Side-chain edits in a minibinder against a HEPN domain-containing protein

The target was a HEPN domain-containing protein from the TACK group.

Target sequence: MSLSKWEVLYKEALKDIEVGNYNKAASAIYFSIRKAVEEVLIRMKLNIPRRDDKLANVLKHLGFDEEAELFMELYNLRKKADYSDENIDRNEITKAIEKYERIYQQLTKLNRI

Starting binder sequence: SIREKIEAVLRRVKEIQPGVTIAHAEDLIELMKRLVQYRAEIEEQMEEHPGLHAEEKQQNLEMISTTLKMVRDLLLAIGDMRAQ

Here is the predicted structure of the unmutated complex.
């Protein structure tokens, strides 16, 4: 059985971390969790906003306040990785994985309904 | 009124809560969608007419938030049931 897109992106992020490609890992982590959130919304038969901040607001409106904040932190890390002159370091990517796992733990339960 | 609609959802959630089963998933998703819509309606009214009936609207938003957390917890419980 093939892996879902969010699983593929997550595994790509882990490979990027292993070889020190933290900028790429930050992007893969964000788009992985974004896809996981989209899958939840599809299962819940809710509209999927196109803007990232509106997507986080949907999580907040569903009562996932902490997860929405963590989602925006991952979004901002991806923007730093993609658009700033700064590089993502190991500490930032380690925290990103922790934030990803906290959001994913809740989303996995909703995907089973 | 919108308050009556929110209260009707809350009553239904309270009826489901003590005996929730996997069979309630579709009903709970529909209730969640209703609460999301009611919140959007209130927020639009607040943006269009800032300050008008502000205390009442804030109370309704708090009731929606509380009820959404109850629905969320019931759906999470159903997700846990399916994992077993």
């Amino acid at each position: 059985m093939s892996l879902s897109k969010w699983e593929v992106l997550y595994k790509e992020a882990l490979k990027d971390i292993e070889v020190g490609n933290y900028n790429k890992a930050a992007s893969a982590i964000y788009f992985s969790i974004r896809k996981a959130v989209e899958e939840v919304l599809i299962r819940m038969k809710l509209n999927i906003p196109r803007r990232d901040d509106k997507l986080a607001n949907v999580l907040k409106h569903l009562g996932f306040d902490e997860e929405a904040e963590l989602f925006m932190e991952l979004y901002n890390l991806r923007k730093k990785a993609d658009y700033s002159d700064e590089n993502i370091d190991r500490n930032e990517i380690t925290k990103a994985i922790e934030k990803y796992e906290r959001i994913y733990q809740q989303l996995t339960k909703l995907n089973r309904i | 009124s919108i308050r009556e609609k929110i209260e009707a959802v809350l009553r239904r959630v309270k009826e489901i809560q003590p005996g929730v089963t996997i069979a309630h998933a579709e009903d709970l998703i529909e209730l969640m969608k209703r609460l999301v819509q009611y919140r959007a309606e209130i927020e639009e009214q607040m943006e269009e007419h800032p300050g008008l009936h502000a205390e009442e609207k804030q109370q309704n938003l708090e009731m929606i938030s509380t009820t959404l957390k109850m629905v969320r917890d019931l759906l999470l419980a159903i997700g846990d049931m399916r994992a077993q």

All structures and effects on binding were predicted by computer, and none was measured.

Mutant 1. The edit Lys33Gly removed a side chain in the binder's second helix that had rested against target Leu46. Predicted binding was improved over the starting design, and the edit was kept. Gly33 only grazed Leu46, and binder Lys69 lost its salt bridge to target Asp65. These losses did not explain the gain, although removing a positive charge near target Lys45 may have helped.

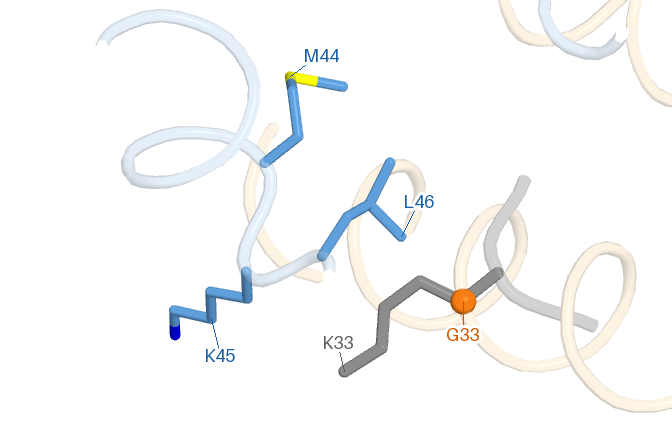
Lys33Gly, with the old side chain in gray, the new residue in orange and target Met44, Lys45 and Leu46 in blue. Each close-up shows one of several predicted models, with close polar atoms joined by dashes; the description keeps to bonds found in a majority of the models.

Mutant 2. In the third helix, Arg82Leu replaced an arginine that lay against target Arg112 and Ile113 and hydrogen-bonded to the Arg112 backbone. The modelled interaction got much stronger, making this the best design so far. Leucine touched both residues, and the backbone of binder Gly79 gained a hydrogen bond to Arg112. A nonpolar side chain probably preserved the packing without placing two positive charges together.

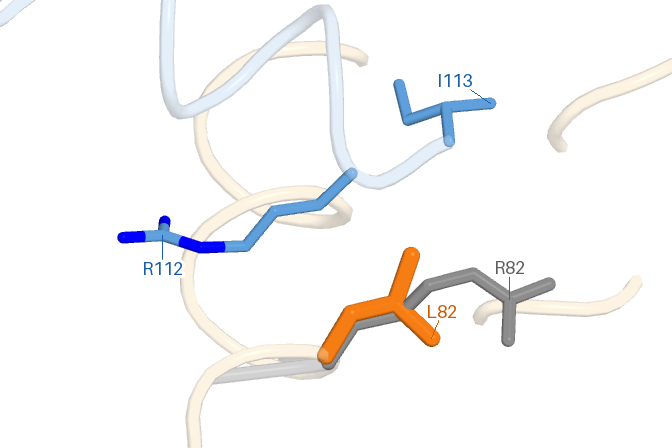
Arg82Leu beside target Arg112 and Ile113.

Mutant 3. Gly79Trp put a bulky ring on the third-helix glycine whose backbone bonded to target Arg112. Predicted binding was greatly reduced, and glycine stayed. The mutant could not be placed reliably on the target, perhaps because the helix approached too closely here to accommodate tryptophan.

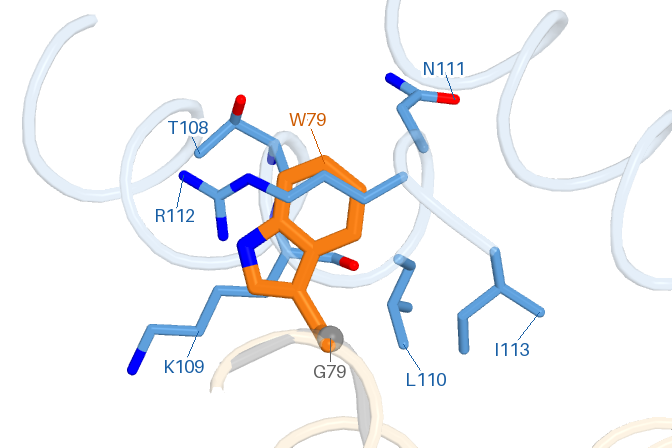
Gly79Trp overlaid on the earlier design's pose, with target residues Thr108 through Ile113.

Mutant 4. Glu26Asn + Ile29Thr + Arg72Leu altered the second and third helices. Glu26 had no lasting contact, Ile29 touched target Met44 and Lys45, and Arg72 lay against target Gly63 and Phe64, hydrogen-bonding to the Gly63 backbone. The mutant was predicted to bind far more weakly and was dropped. It adopted a different pose, with Asn26 and Thr29 hydrogen-bonded to target Arg90, Thr29 against target Ile17 and Glu18, and Leu72 against target Ile97 and Glu98. The original site had probably lost useful anchors, but no single edit could be blamed.

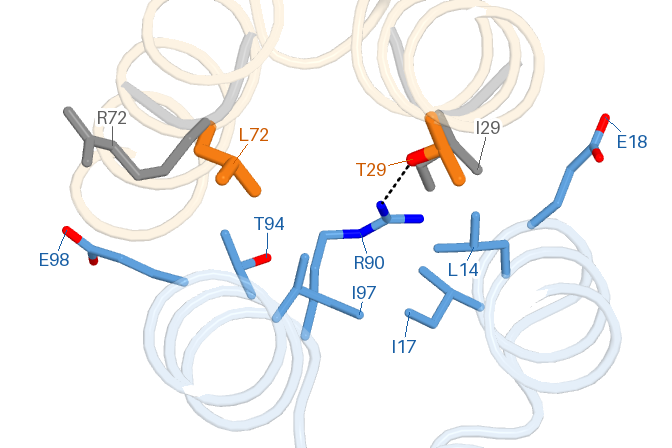
Ile29Thr + Arg72Leu with the old binder overlaid on the new pose, near target Ile17, Glu18, Arg90, Ile97 and Glu98.

Mutant 5. Ile29Val trimmed one carbon from the second-helix side chain that met target Met44 and Lys45. The edit was predicted to diminish binding and was not kept. Valine reached Met44 but not Lys45, suggesting that isoleucine's shape covered this patch better.

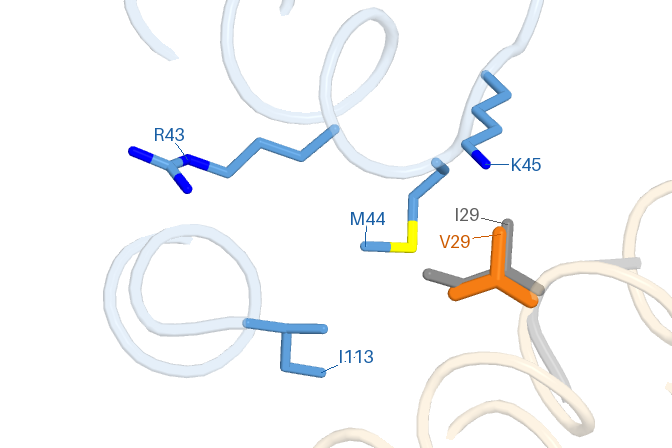
Ile29Val with target Arg43, Met44, Lys45 and Ile113.

Mutant 6. Ala25Trp + Arg72Glu + Gly79Gln changed an alanine that brushed target Ile113, along with the residues hydrogen-bonded to target Gly63 and Arg112. The modelled interaction got much weaker, and the edits were discarded. No dependable binding arrangement emerged. Glutamate cannot donate arginine's hydrogen bond to a backbone carbonyl, and the other edits added bulk, so any of the three could have contributed.

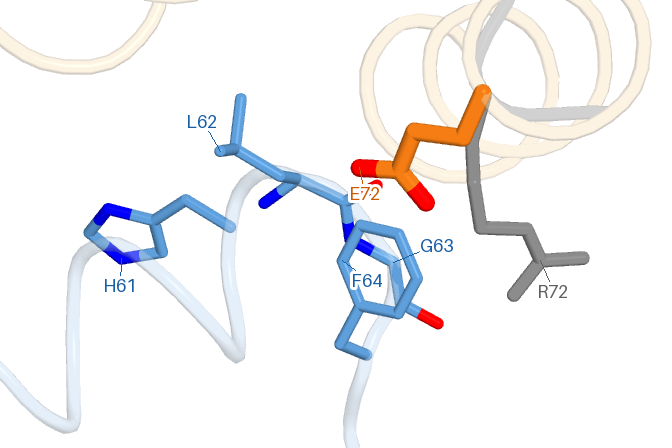
Arg72Glu superimposed on the earlier design's pose, beside target His61, Leu62, Gly63 and Phe64.

Mutant 7. Glu43Asp + Leu68Phe + Asp80Glu changed side-chain sizes without changing charge. Glu43 had skimmed target His61, Leu68 had skimmed target His61 and Leu62, and Asp80 had formed a salt bridge with target Lys109. Predicted binding fell sharply, so the best design so far stood. Asp43 made no stable contact, Phe68 pressed against His61 and Leu62, and Glu80 retained the salt bridge. The contacts offered no clear explanation for the loss.

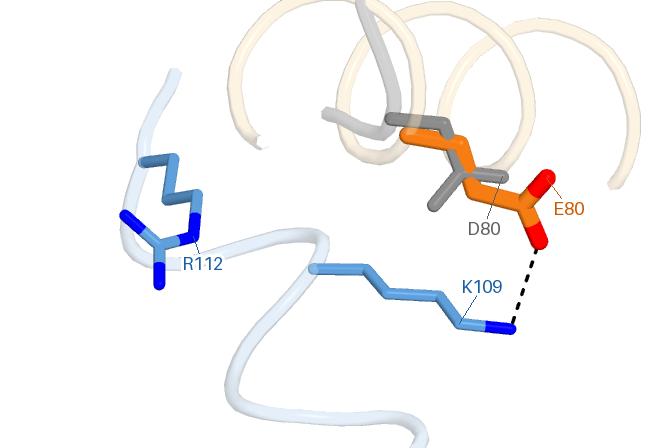
Asp80Glu with target Lys109 and Arg112.

Mutant 8. Val36Leu lengthened a second-helix side chain that rested on target Leu46. This edit was predicted to boost binding and was carried forward. Leucine kept that contact and also reached target Leu62, probably burying more nonpolar surface by spanning the two target leucines.

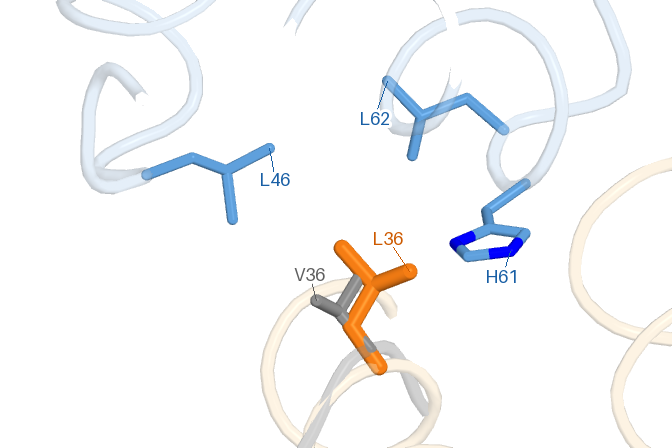
Val36Leu near target Leu46, His61 and Leu62.

Mutant 9. Leu76Ile + Gly79Leu + Leu82Pro all fell in the third helix. Leu76 had nestled among target Phe64, Lys109 and Leu110, Gly79 had bonded to target Arg112, and Leu82 had touched target Arg112 and Ile113. Predicted binding was greatly reduced, and none of the edits was kept. The binder's placement became uncertain. Proline tends to disrupt helices, but altered branching at 76 or crowding at 79 was also a plausible cause.

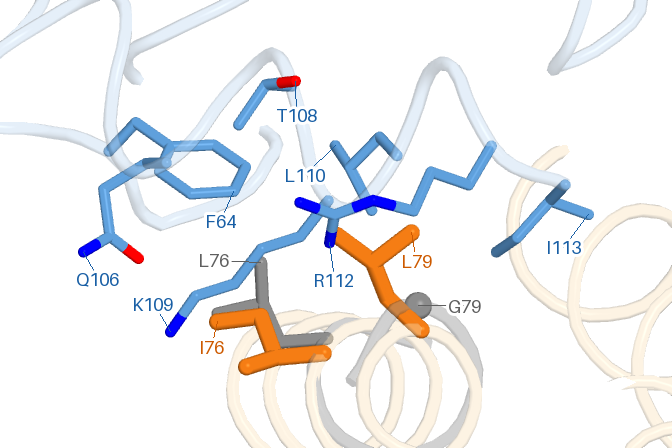
Leu76Ile + Gly79Leu overlaid on the earlier design's pose, with target residues including Phe64, Lys109, Leu110 and Arg112.

Mutant 10. Met32Gln + Gln59Glu + Leu82Ile replaced a second-helix methionine touching target Met44 and Leu62, a third-helix glutamine with no regular target partner, and the leucine against target Arg112 and Ile113. The mutant was predicted to bind more tightly and became the best design so far. Gln32 touched only Leu62, Glu59 still had no partner, and Ile82 kept both contacts. Nothing in these contacts accounted for the gain, which could be credited only to the combination.

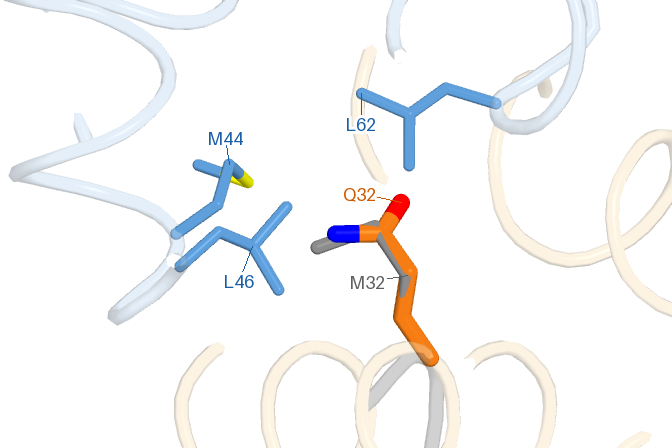
Met32Gln with target Met44, Leu46 and Leu62.

Mutant 11. Leu75Trp enlarged a third-helix residue that leaned on target Ile113. The modelled interaction became far weaker, and leucine was retained. Tryptophan reached target Met44 and Leu110 as well as Ile113. Despite this wider reach, the ring may have been too large to let the helix settle.

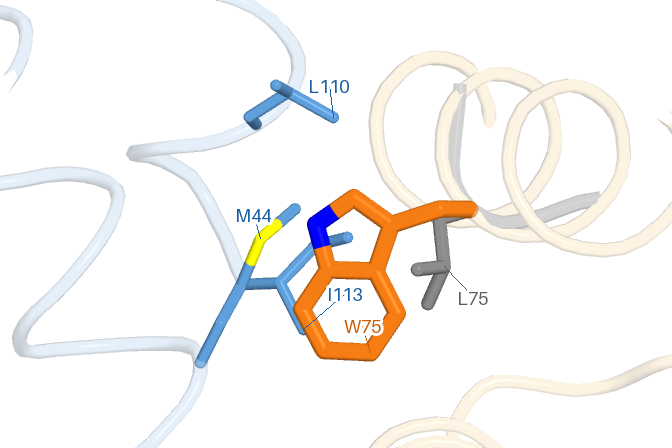
Leu75Trp among target Met44, Leu110 and Ile113.

Mutant 12. Leu75Tyr exchanged the same leucine, beside target Ile113, for a ring bearing a hydroxyl. It was predicted to diminish binding greatly and was set aside. Tyrosine met target Met44, Leu110 and Ile113, but binder Leu76 lost target Phe64, and binder Ile78 and Ile82 both lost Ile113. This suggested that an aromatic ring at 75 made room for itself at its neighbors' expense.

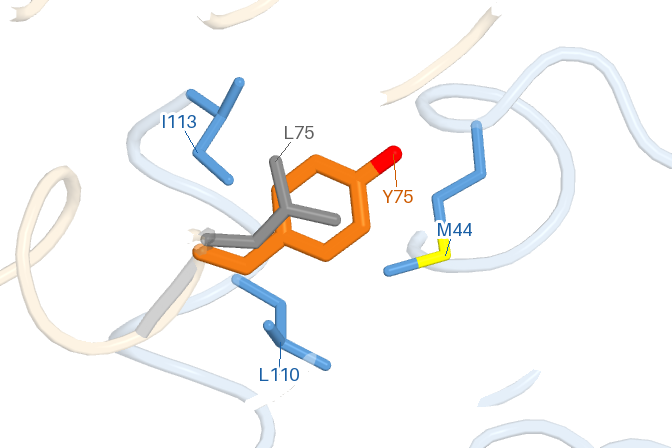
Leu75Tyr among target Met44, Leu110 and Ile113.

Mutant 13. Ile29Leu moved the branch point of the side chain lying against target Met44 and Lys45. Predicted binding was much reduced, so isoleucine stayed. Leucine touched only Met44, and binder Ile78 lost contact with target Ile113. Since valine had also missed Lys45, the position appeared to need isoleucine's particular combination of length and branching.

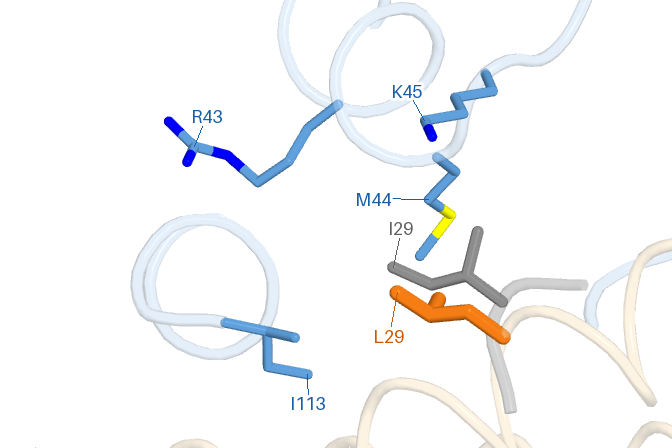
Ile29Leu with target Arg43, Met44, Lys45 and Ile113.

Mutant 14. Leu76Ile, now made alone, reshaped the residue seated among target Phe64, Lys109 and Leu110. The mutant was predicted to bind much more weakly and was dropped. It yielded no trustworthy bound structure. Branching next to the backbone probably fitted this site poorly, and this edit alone could have been enough to cause the loss in mutant 9.

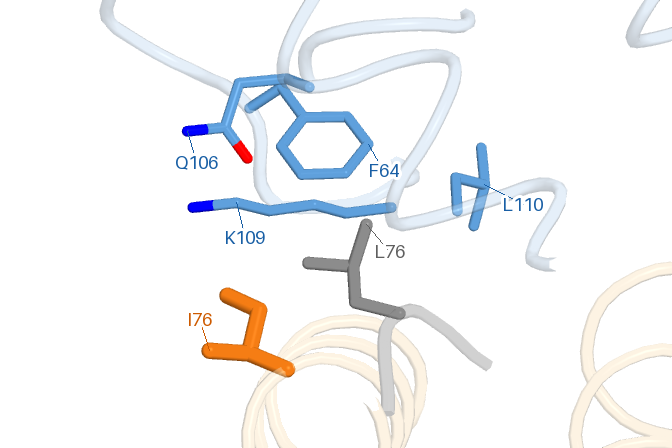
Leu76Ile with target Phe64, Gln106, Lys109 and Leu110.

Mutant 15. Lys69His replaced a third-helix lysine in glancing contact with target Gly63 and Asp65. The modelled interaction weakened greatly, and lysine was kept. The mutant had no well-defined position on the target. Such light contacts did not explain so large an effect, though lysine's attraction to Asp65 may have mattered, since histidine is mostly uncharged at neutral pH.

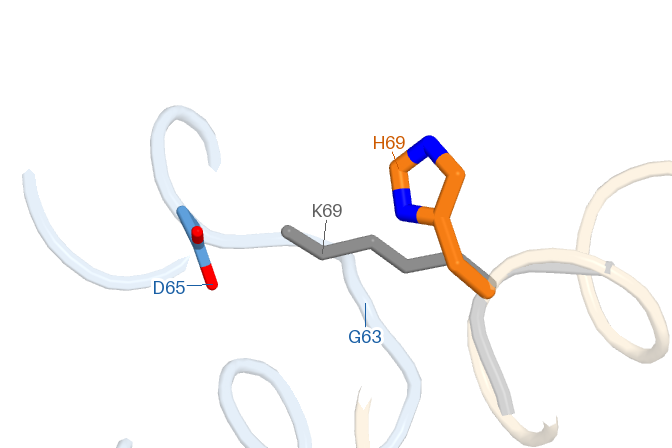
Lys69His superimposed on the earlier design's pose, near target Gly63 and Asp65.

Mutant 16. Ile78Lys introduced a charge where a third-helix isoleucine had rested against target Ile113. A large reduction in predicted binding followed, and the edit was rejected. No reliable complex was obtained. A flexible, charged lysine was probably a poor partner for the target's nonpolar side chain, and nearby target Arg112 may have repelled it.

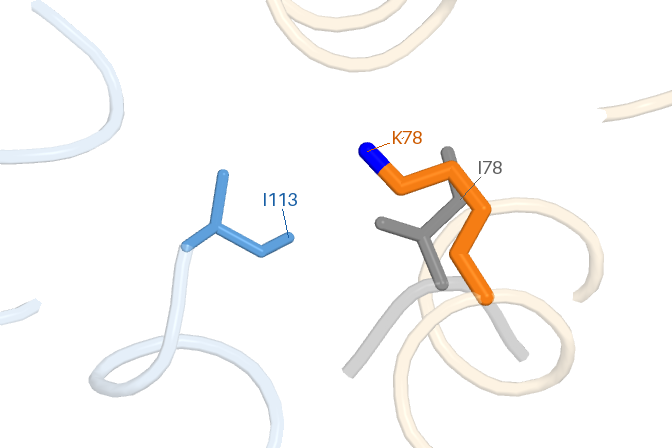
Ile78Lys overlaid on the earlier design's pose, beside target Ile113.

Mutant 17. Ile82Val shortened the side chain touching target Arg112 and Ile113. Predicted binding was essentially unchanged, and the best design so far kept isoleucine. Valine touched only Arg112, and binder Gly79 lost its backbone hydrogen bond to that residue. Neither lost contact seemed essential, suggesting that the gain in mutant 2 came mainly from exchanging arginine for a nonpolar residue.

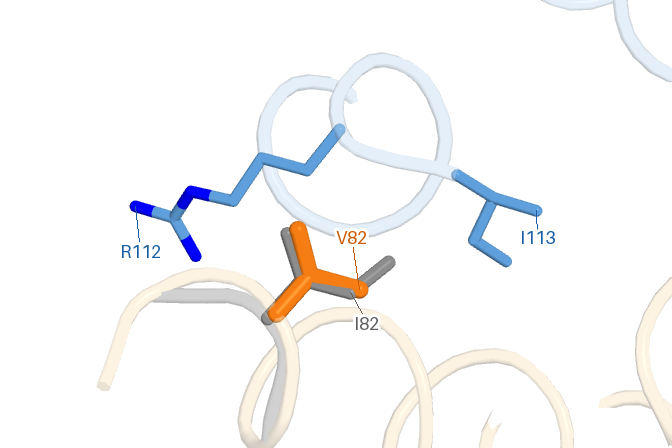
Ile82Val beside target Arg112 and Ile113.

Mutant 18. Leu36Phe + Leu76Asn + Gly79Asp changed the leucine spanning target Leu46 and Leu62, the leucine among target Phe64, Lys109 and Leu110, and the glycine bonded to target Arg112. Together the edits were predicted to diminish binding severely, and they were discarded. The binding geometry could not be established. Extra bulk at 36, polarity at 76 and a side chain at 79 were all possible causes.

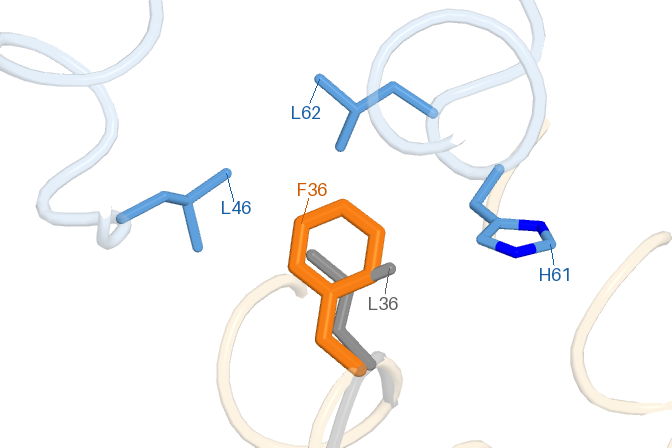
Leu36Phe superimposed on the earlier design's pose, with target Leu46, His61 and Leu62.

The best design overall was mutant 10, which differed from the start by Met32Gln + Lys33Gly + Val36Leu + Gln59Glu + Arg82Ile. It was predicted to bind far more tightly than the starting design, and its interface was modelled with confidence.

Final binder sequence: SIREKIEAVLRRVKEIQPGVTIAHAEDLIELQGRLLQYRAEIEEQMEEHPGLHAEEKQENLEMISTTLKMVRDLLLAIGDMIAQ

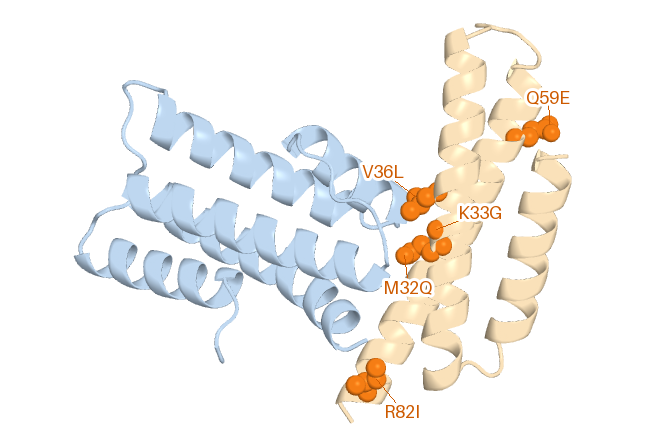
The whole final complex, with the target in pale blue, the binder in pale orange and side chains that differ from the start as orange spheres.

The predictions favored a largely aliphatic binding face on the second and third helices. On the second, Ile29 covered target Met44 and Lys45, and Leu36 spanned target Leu46 and Leu62, while glycine was preferred to lysine at 33. On the third, Leu76 sat among target Phe64, Lys109 and Leu110, and Leu75 and Ile78 met target Ile113. Position 82, beside target Arg112, was well served by leucine, isoleucine or valine. Around this face, binder Arg72 bonded to the target Gly63 backbone and binder Asp80 paired with target Lys109, although neither was edited alone.

The predictions also favored keeping lysine at binder position 69 and glycine at 79. They weighed against aromatic rings at 75, tryptophan at 79, positive charge at 78 or 82, and even the conservative replacements tried for Ile29 and Leu76, where side-chain shape appeared to matter as much as nonpolar character.